# Designing a minibinder against a mobilization protein

The target is a mobilization protein, or possibly one domain of it: MDIELLHIKCKESTRKAFNEYKRQVDVRLFPFDKGLHENLKAQMFQDIGMSVTKYFVNNYSLSLEQLKYLDNTLNEYKMLAGKTADNYSKRHFNI

The starting binder is: MSEEERRRLDEAYDLIFDELMDILELAFKAVVEGDPEAVEEMNEILEDLAELQDKMEPEDFADLLKELRGKSTKEIARIVKEKMQ

Folding the sequences together gives this model.
């Protein structure tokens, strides 16, 4: 699978994970509960990380060094995704 | 929060997620190519964007990400560093 198709798959997976996060915020996070919110974010991160990692492992013969690069890059993305989720919930719940 | 304001913010956050994945694609390309300098440069860009997102309103951050469309890694790094000043 070329990198452009991997990008499409990754983009679909991350948007799906964020949409599920938003859906669960709407259904389960009333009133706001920080512990539950952290659990919803953690599930989103797990879905994103598993999907992206599986696509790379299944489609490329990555060296140990490249796998470390992939892991580092996923961690940076999860930080960005987490900040976006935090800001969404702050404005969603006006907190 | 009004329904209109909620919808507006939802749209901004959806755009942010989509645009961040386009930037992440550049980082994935560097990983696949095995270019450690390019990977480090992309990871620094992602860290800087995380800092900017804390400082910017969501619609402004979404506008920044739209500005980055189609630009090279070097151009993205320059624009992001300028915004951090």

All structures and binding effects described here come from computation, not from measurement.

1. What does Phe17Leu, in the binder's first helix, do to the starting design? Result: it is predicted to strengthen binding. Phe17 lies against the target's Phe18, Met44, Ala81 and Thr84. Leucine keeps Phe18 and Ala81, gives up the other two, and gains both packing and a backbone hydrogen bond with the target's Tyr77. The smaller side chain may let the helix settle differently on this largely hydrophobic patch. The Leu17 design becomes the incumbent, the best so far and the base for further mutations.

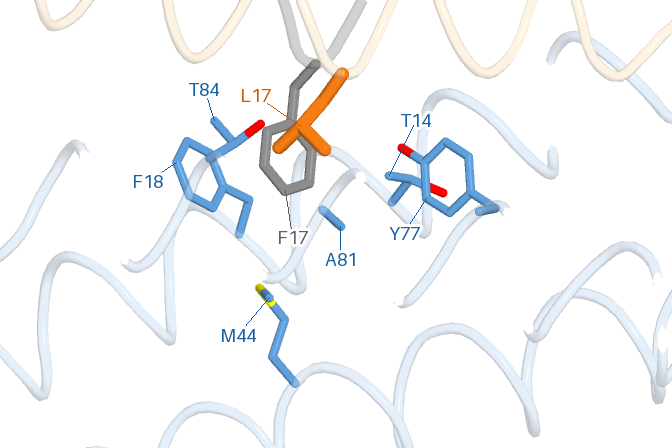
Phe17Leu, with the old side chain in gray, the new one in orange, and target residues including Phe18, Met44, Tyr77 and Ala81 in blue. Dashes in these pictures mark polar contacts in a single prediction; the text goes by what most predictions agree on, which may be fewer bonds.

2. How does the incumbent respond to Glu25Asp + Val39Leu, one mutation in each of its first two helices? Result: the modelled interaction gets much weaker. Glu25 rests on the target's His7, whereas Asp25 hydrogen-bonds to it and forms a salt bridge with Lys11. Leu39 keeps valine's contact with the target's Tyr69 and adds Gln66. These look like local gains, but the whole binder shifts, and its Met1 and Leu9 leave the target's Arg91. This candidate alone cannot tell us which mutation is responsible.

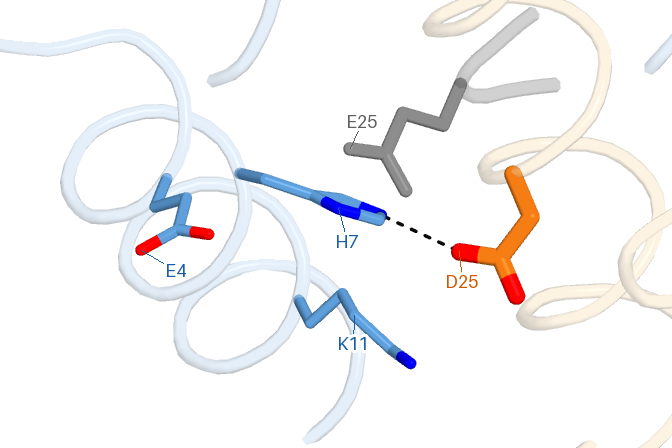
Glu25Asp beside the target's Glu4, His7 and Lys11.

3. What happens with Phe28Leu, farther along the first helix? Result: the candidate comes out behind in the prediction. Phe28 sits against a hydrophobic cluster formed by the target's Val52, Phe56 and Leu70. Leucine still reaches Val52 and Phe56 but loses Leu70, and the backbone hydrogen bond between binder Leu17 and target Tyr77 also goes. In this design, leucine seems to cover the cluster less well than the ring does. Phe28 stays.

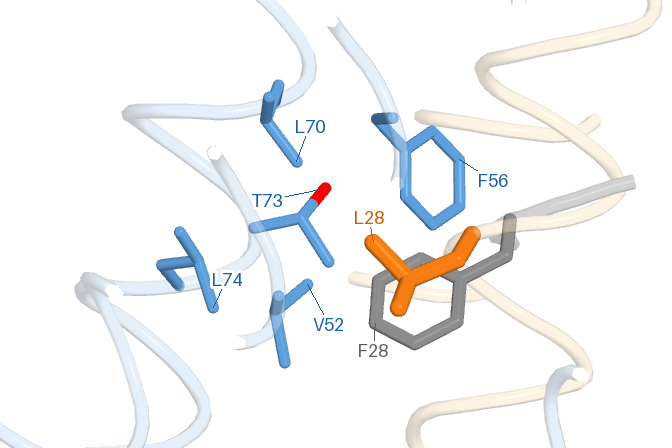
Phe28Leu among the target's Val52, Phe56, Leu70, Thr73 and Leu74.

4. What is the effect of Asp22Asn, which removes a charge from the first helix? Result: it is predicted to diminish binding. Asp22 hydrogen-bonds to the target's His7 and makes a salt bridge with Lys11. Asparagine has nearly the same shape and hydrogen-bonds to both residues, but a neutral amide cannot form the salt bridge. That suggests the negative charge itself is useful here, and the incumbent keeps it.

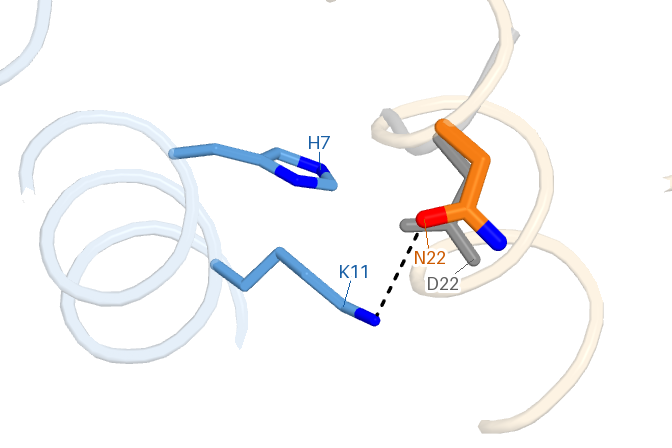
Asp22Asn with the target's His7 and Lys11.

5. How does Gln53Ile, in the binder's second helix, compare with the incumbent? Result: predicted binding weakens. Gln53 leans on the target's Lys83 and hydrogen-bonds to Thr84. Isoleucine touches both, but its hydrocarbon side chain offers nothing to the threonine hydroxyl. Binder residues Leu17 and Leu20 also lose interactions with the target's Tyr77. Trading a polar bond for nonpolar contact appears to be a poor exchange at this spot.

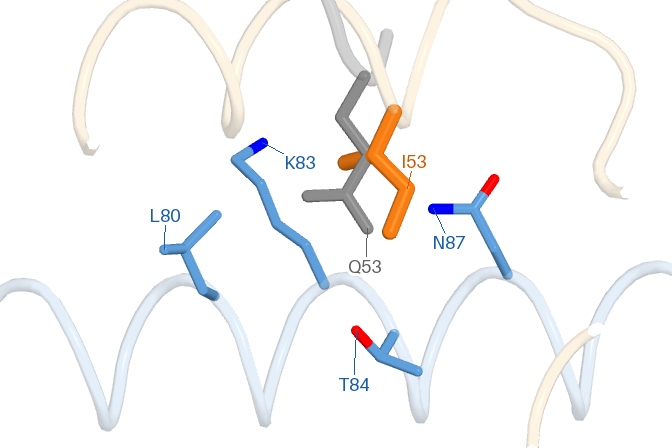
Gln53Ile near the target's Leu80, Lys83, Thr84 and Asn87.

6. What does Glu25Asp do on its own? Result: it falls far behind the incumbent in the prediction. As in candidate 2, aspartate swaps packing on the target's His7 for a hydrogen bond and pairs with Lys11. Again the binder moves, and its Met1 and Leu9 come away from the target's Arg91. Val39Leu is therefore not needed for the loss. Perhaps the shorter acid makes its new bonds only at the cost of a poorer overall fit.

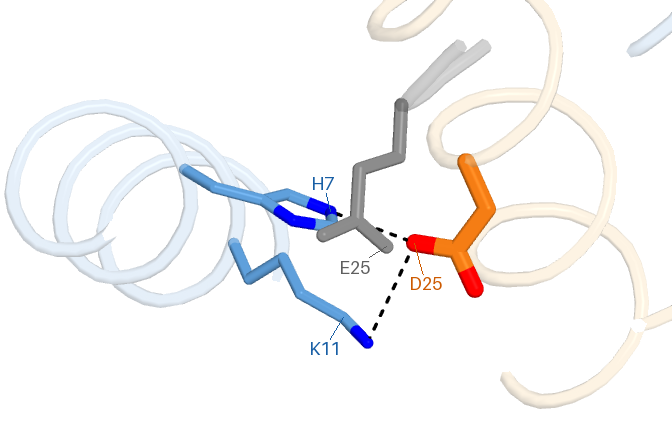
Glu25Asp with the target's His7 and Lys11, the old binder overlaid on the new binding position.

7. What about Arg69Lys, in a binder loop? Result: predicted binding is essentially unchanged. Neither side chain makes a lasting contact with the target, and the swap preserves the positive charge. Binder Leu9 loses its contact with the target's Arg91, at no evident cost. The incumbent remains as it is.

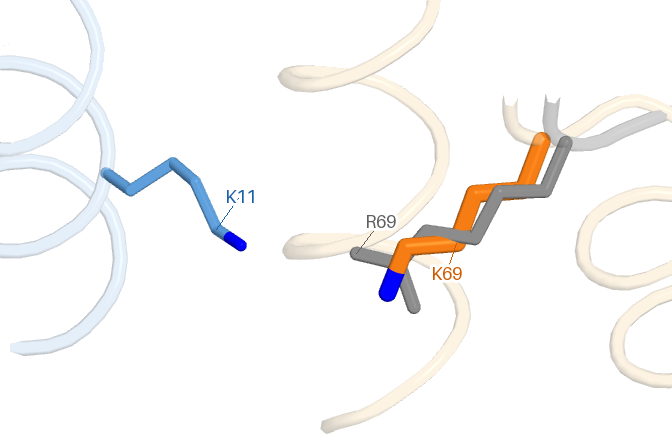
The binder's Arg69Lys mutation, shown with the target's Lys11.

8. How does Gln53Leu fare in the second helix? Result: it is predicted to weaken binding sharply. Like isoleucine, leucine touches the target's Lys83 and Thr84 but cannot keep glutamine's hydrogen bond to Thr84, and binder Leu17 and Leu20 again lose interactions with the target's Tyr77. The repeat supports a role for that hydrogen bond, although the contacts do not explain why leucine costs more than isoleucine.

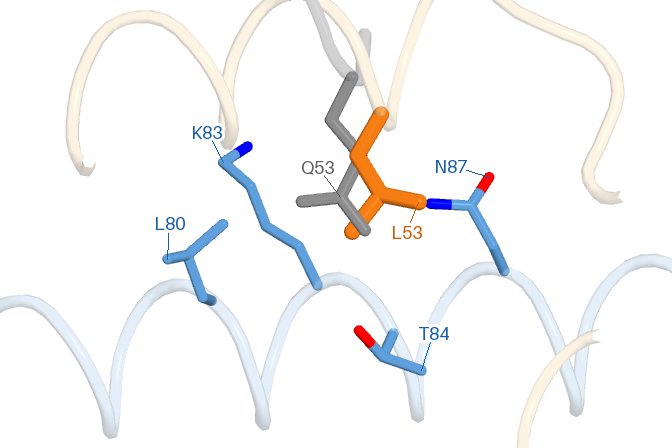
Gln53Leu near the target's Leu80, Lys83, Thr84 and Asn87.

9. What comes of Phe28Met, which replaces a ring with a flexible chain? Result: the modelled interaction gets weaker. Methionine keeps the target's Phe56 and Leu70 and picks up Thr73, but loses Val52. Nearby, binder Leu24 leaves the target's Thr73 and binder Lys29 leaves Ile3. Like leucine, methionine covers only part of the cluster that phenylalanine spans, which may be its drawback in this incumbent.

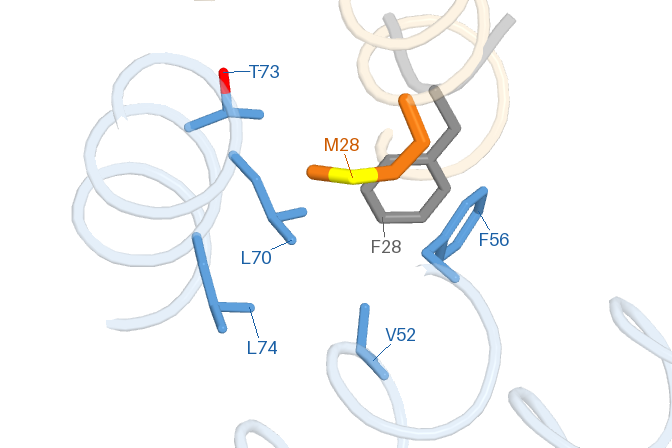
Phe28Met among the target's Val52, Phe56, Leu70, Thr73 and Leu74.

10. What happens when Leu17Phe + Glu25Met are made together in the first helix? Result: the pair is predicted to boost binding. The restored Phe17 regains the target's Met44 and gives up Tyr77. Where Glu25 touches only the target's His7, Met25 also reaches Cys10 and Phe56, nonpolar partners well suited to its long, uncharged chain. This candidate differs from the starting design only by Glu25Met, and it beats a design that already beat the start, so the methionine looks valuable in its own right. Both mutations enter the new incumbent.

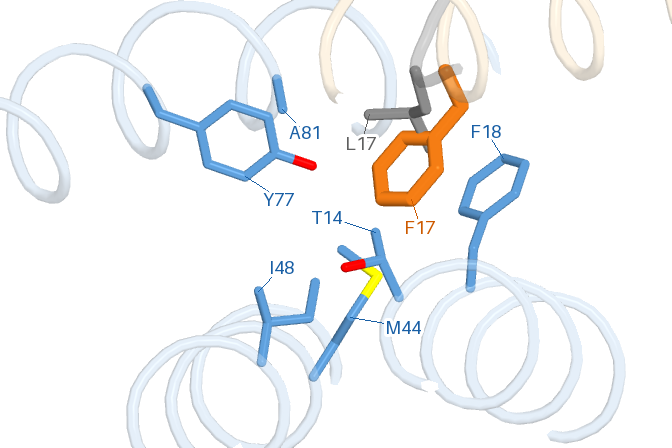
Leu17Phe with target residues including Phe18, Met44, Tyr77 and Ala81.

11. How does Phe28Leu behave now that the binder carries Phe17 and Met25? Result: it comes out ahead in the prediction. Here Phe28 touches the target's Val52, Phe56, Leu70, Thr73 and Leu74, while leucine keeps Phe56, Leu70 and Thr73. Lost contacts do not explain a gain, and the same mutation fell behind in candidate 3. One possibility is that with Met25 now also against Phe56, a smaller neighbor fits more comfortably, though position 17 differs too. Leu28 is carried forward.

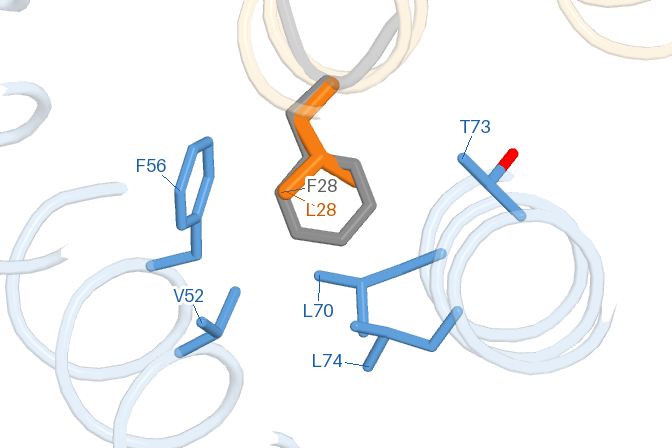
Phe28Leu in the binder carrying Phe17 and Met25, with the target's Val52, Phe56, Leu70, Thr73 and Leu74.

12. What does the bulky Gln53Trp do in the second helix? Result: the candidate is about level with the incumbent in the prediction. Gln53 now hydrogen-bonds to the target's Thr84 and to the backbone at Leu80 and Thr84. Tryptophan loses those backbone bonds and the contact with Lys83, but keeps a hydrogen bond to Thr84 and reaches Asn87. Unlike isoleucine and leucine, it has an NH to donate, which may be why it is tolerated. Gln53 stays.

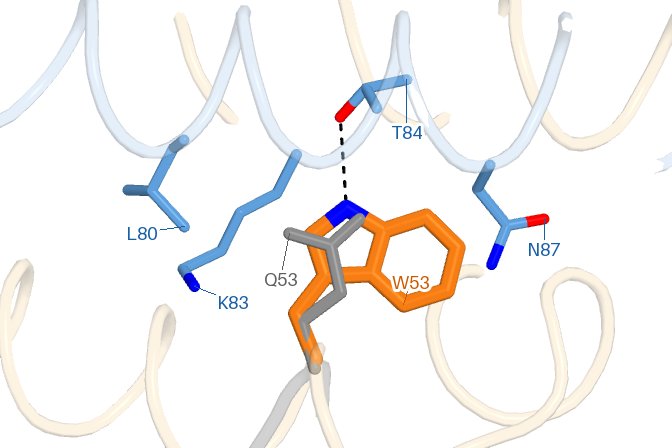
Gln53Trp near the target's Leu80, Lys83, Thr84 and Asn87.

13. What is the effect of Met1Ala + Leu9Met, at the binder's N-terminal end? Result: predicted binding drops steeply. Met1 and Leu9 both lie against the target's Arg91, whose long side chain offers a surface for nonpolar packing. Ala1 makes no sustained contact, and Met9 moves over to His92. Uncovering Arg91 may be the cost, but the two mutations cannot be separated, and each of these contacts has disappeared in an earlier candidate without a penalty.

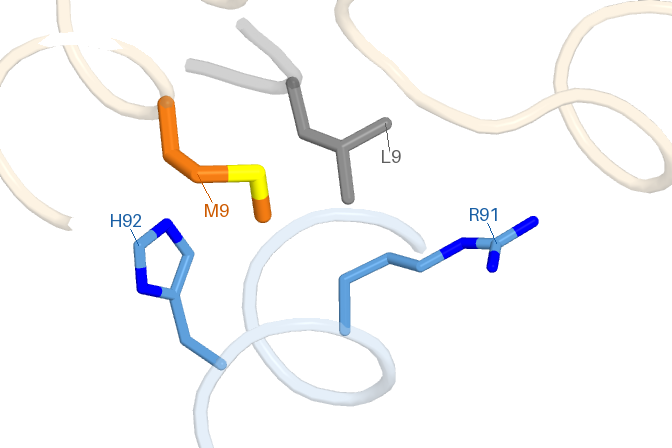
Leu9Met with the target's Arg91 and His92.

14. What follows from Leu28Ala, which trims this side chain to a methyl group? Result: it is predicted to diminish binding greatly. Leucine's contacts with the target's Phe56, Leu70 and Thr73 all vanish, and alanine touches only His7. The hydrophobic cluster probably needs a substantial side chain, even where leucine outperforms phenylalanine. The incumbent keeps Leu28.

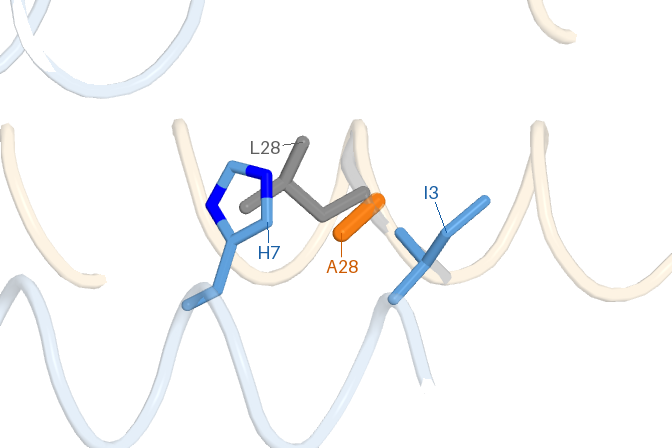
Leu28Ala with the target's Ile3 and His7, the old binder overlaid on the new binding position.

15. How does Leu46Tyr, in the second helix, turn out? Result: it comes out behind in the prediction. Leu46 rests against the target's Glu76, and tyrosine extends that contact to Tyr77 and Leu80. However, binder Asn43, a turn away, loses its hydrogen bond to the target's Thr73. The larger ring may disturb the seating of this helix enough to outweigh the added packing.

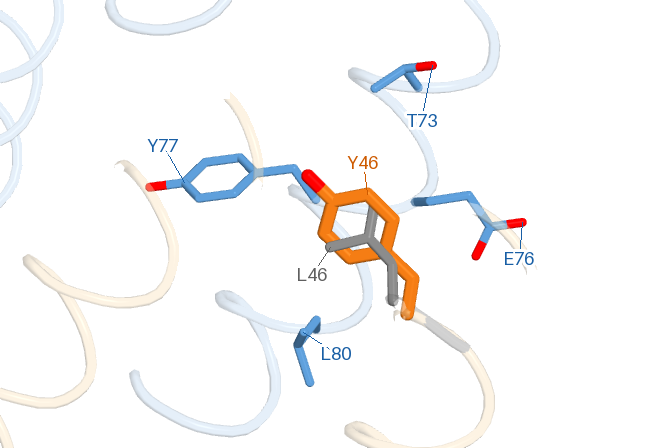
Leu46Tyr with the target's Thr73, Glu76, Tyr77 and Leu80.

16. What do Ala50Leu + Gln53Lys, on neighboring turns of the second helix, do together? Result: the modelled interaction weakens. Ala50 fits against the target's Leu80 and Lys83, and Gln53 supplies hydrogen bonds around Thr84. Neither replacement holds a consistent contact with the target. Leucine may be too large for the space, or lysine may be repelled by the target's Lys83, but the pair cannot distinguish these explanations.

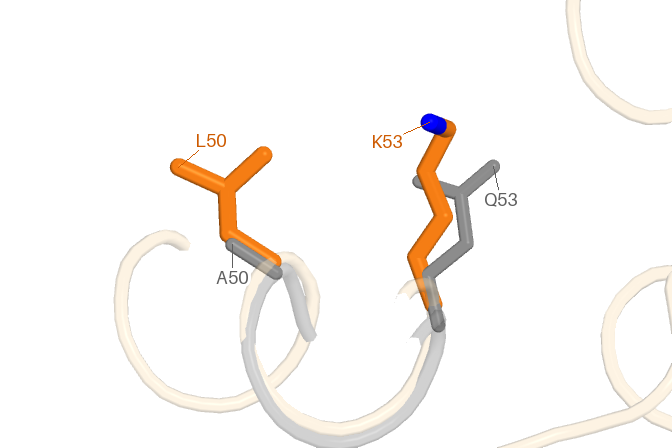
Ala50Leu + Gln53Lys, the old binder overlaid on the new binding position, with no target residue near enough to draw.

17. What happens when Tyr13Phe removes a hydroxyl from the first helix? Result: the modelled interaction stays about the same. Both rings lie against the target's Asn87, Tyr88 and Arg91, which suggests that the ring matters more than the hydroxyl in this design. Tyr13 is retained.

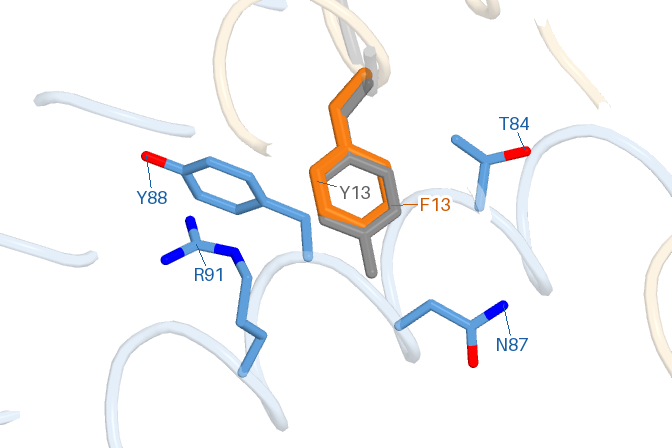
Tyr13Phe with the target's Thr84, Asn87, Tyr88 and Arg91.

The best design overall is candidate 11. It differs from the start by Glu25Met + Phe28Leu and comes out far ahead of it in the prediction, with a confidently modelled interface.

Its sequence is: MSEEERRRLDEAYDLIFDELMDILMLALKAVVEGDPEAVEEMNEILEDLAELQDKMEPEDFADLLKELRGKSTKEIARIVKEKMQ

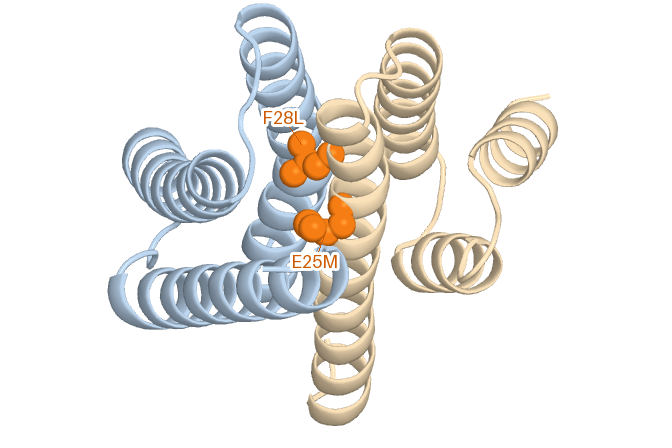
The final complex, with the target in pale blue, the binder in pale orange, and side chains that differ from the start as orange spheres.

So what does this target want from a binder? The predictions favor a hydrophobic face along the first helix. Methionine at binder position 25 reaches the target's His7, Cys10 and Phe56. Position 28 needs a sizable nonpolar side chain against the target's Phe56 and Leu70: leucine does better alongside Phe17 and Met25, and phenylalanine alongside Leu17 and Glu25. Position 17 can carry either leucine or phenylalanine against the target's Phe18 and Ala81, and position 13 takes either tyrosine or phenylalanine against Tyr88 and Arg91.

Around that face, the predictions favor a negative charge at binder position 22 for the target's Lys11, and a side chain at 53 that hydrogen-bonds to the target's Thr84, as glutamine and tryptophan do. They argue against aspartate at 25, alanine at 28, tyrosine at 46, and isoleucine or leucine at 53, as well as the pairs Met1Ala + Leu9Met and Ala50Leu + Gln53Lys. Added local contacts are favored only when the rest of the binder stays well seated.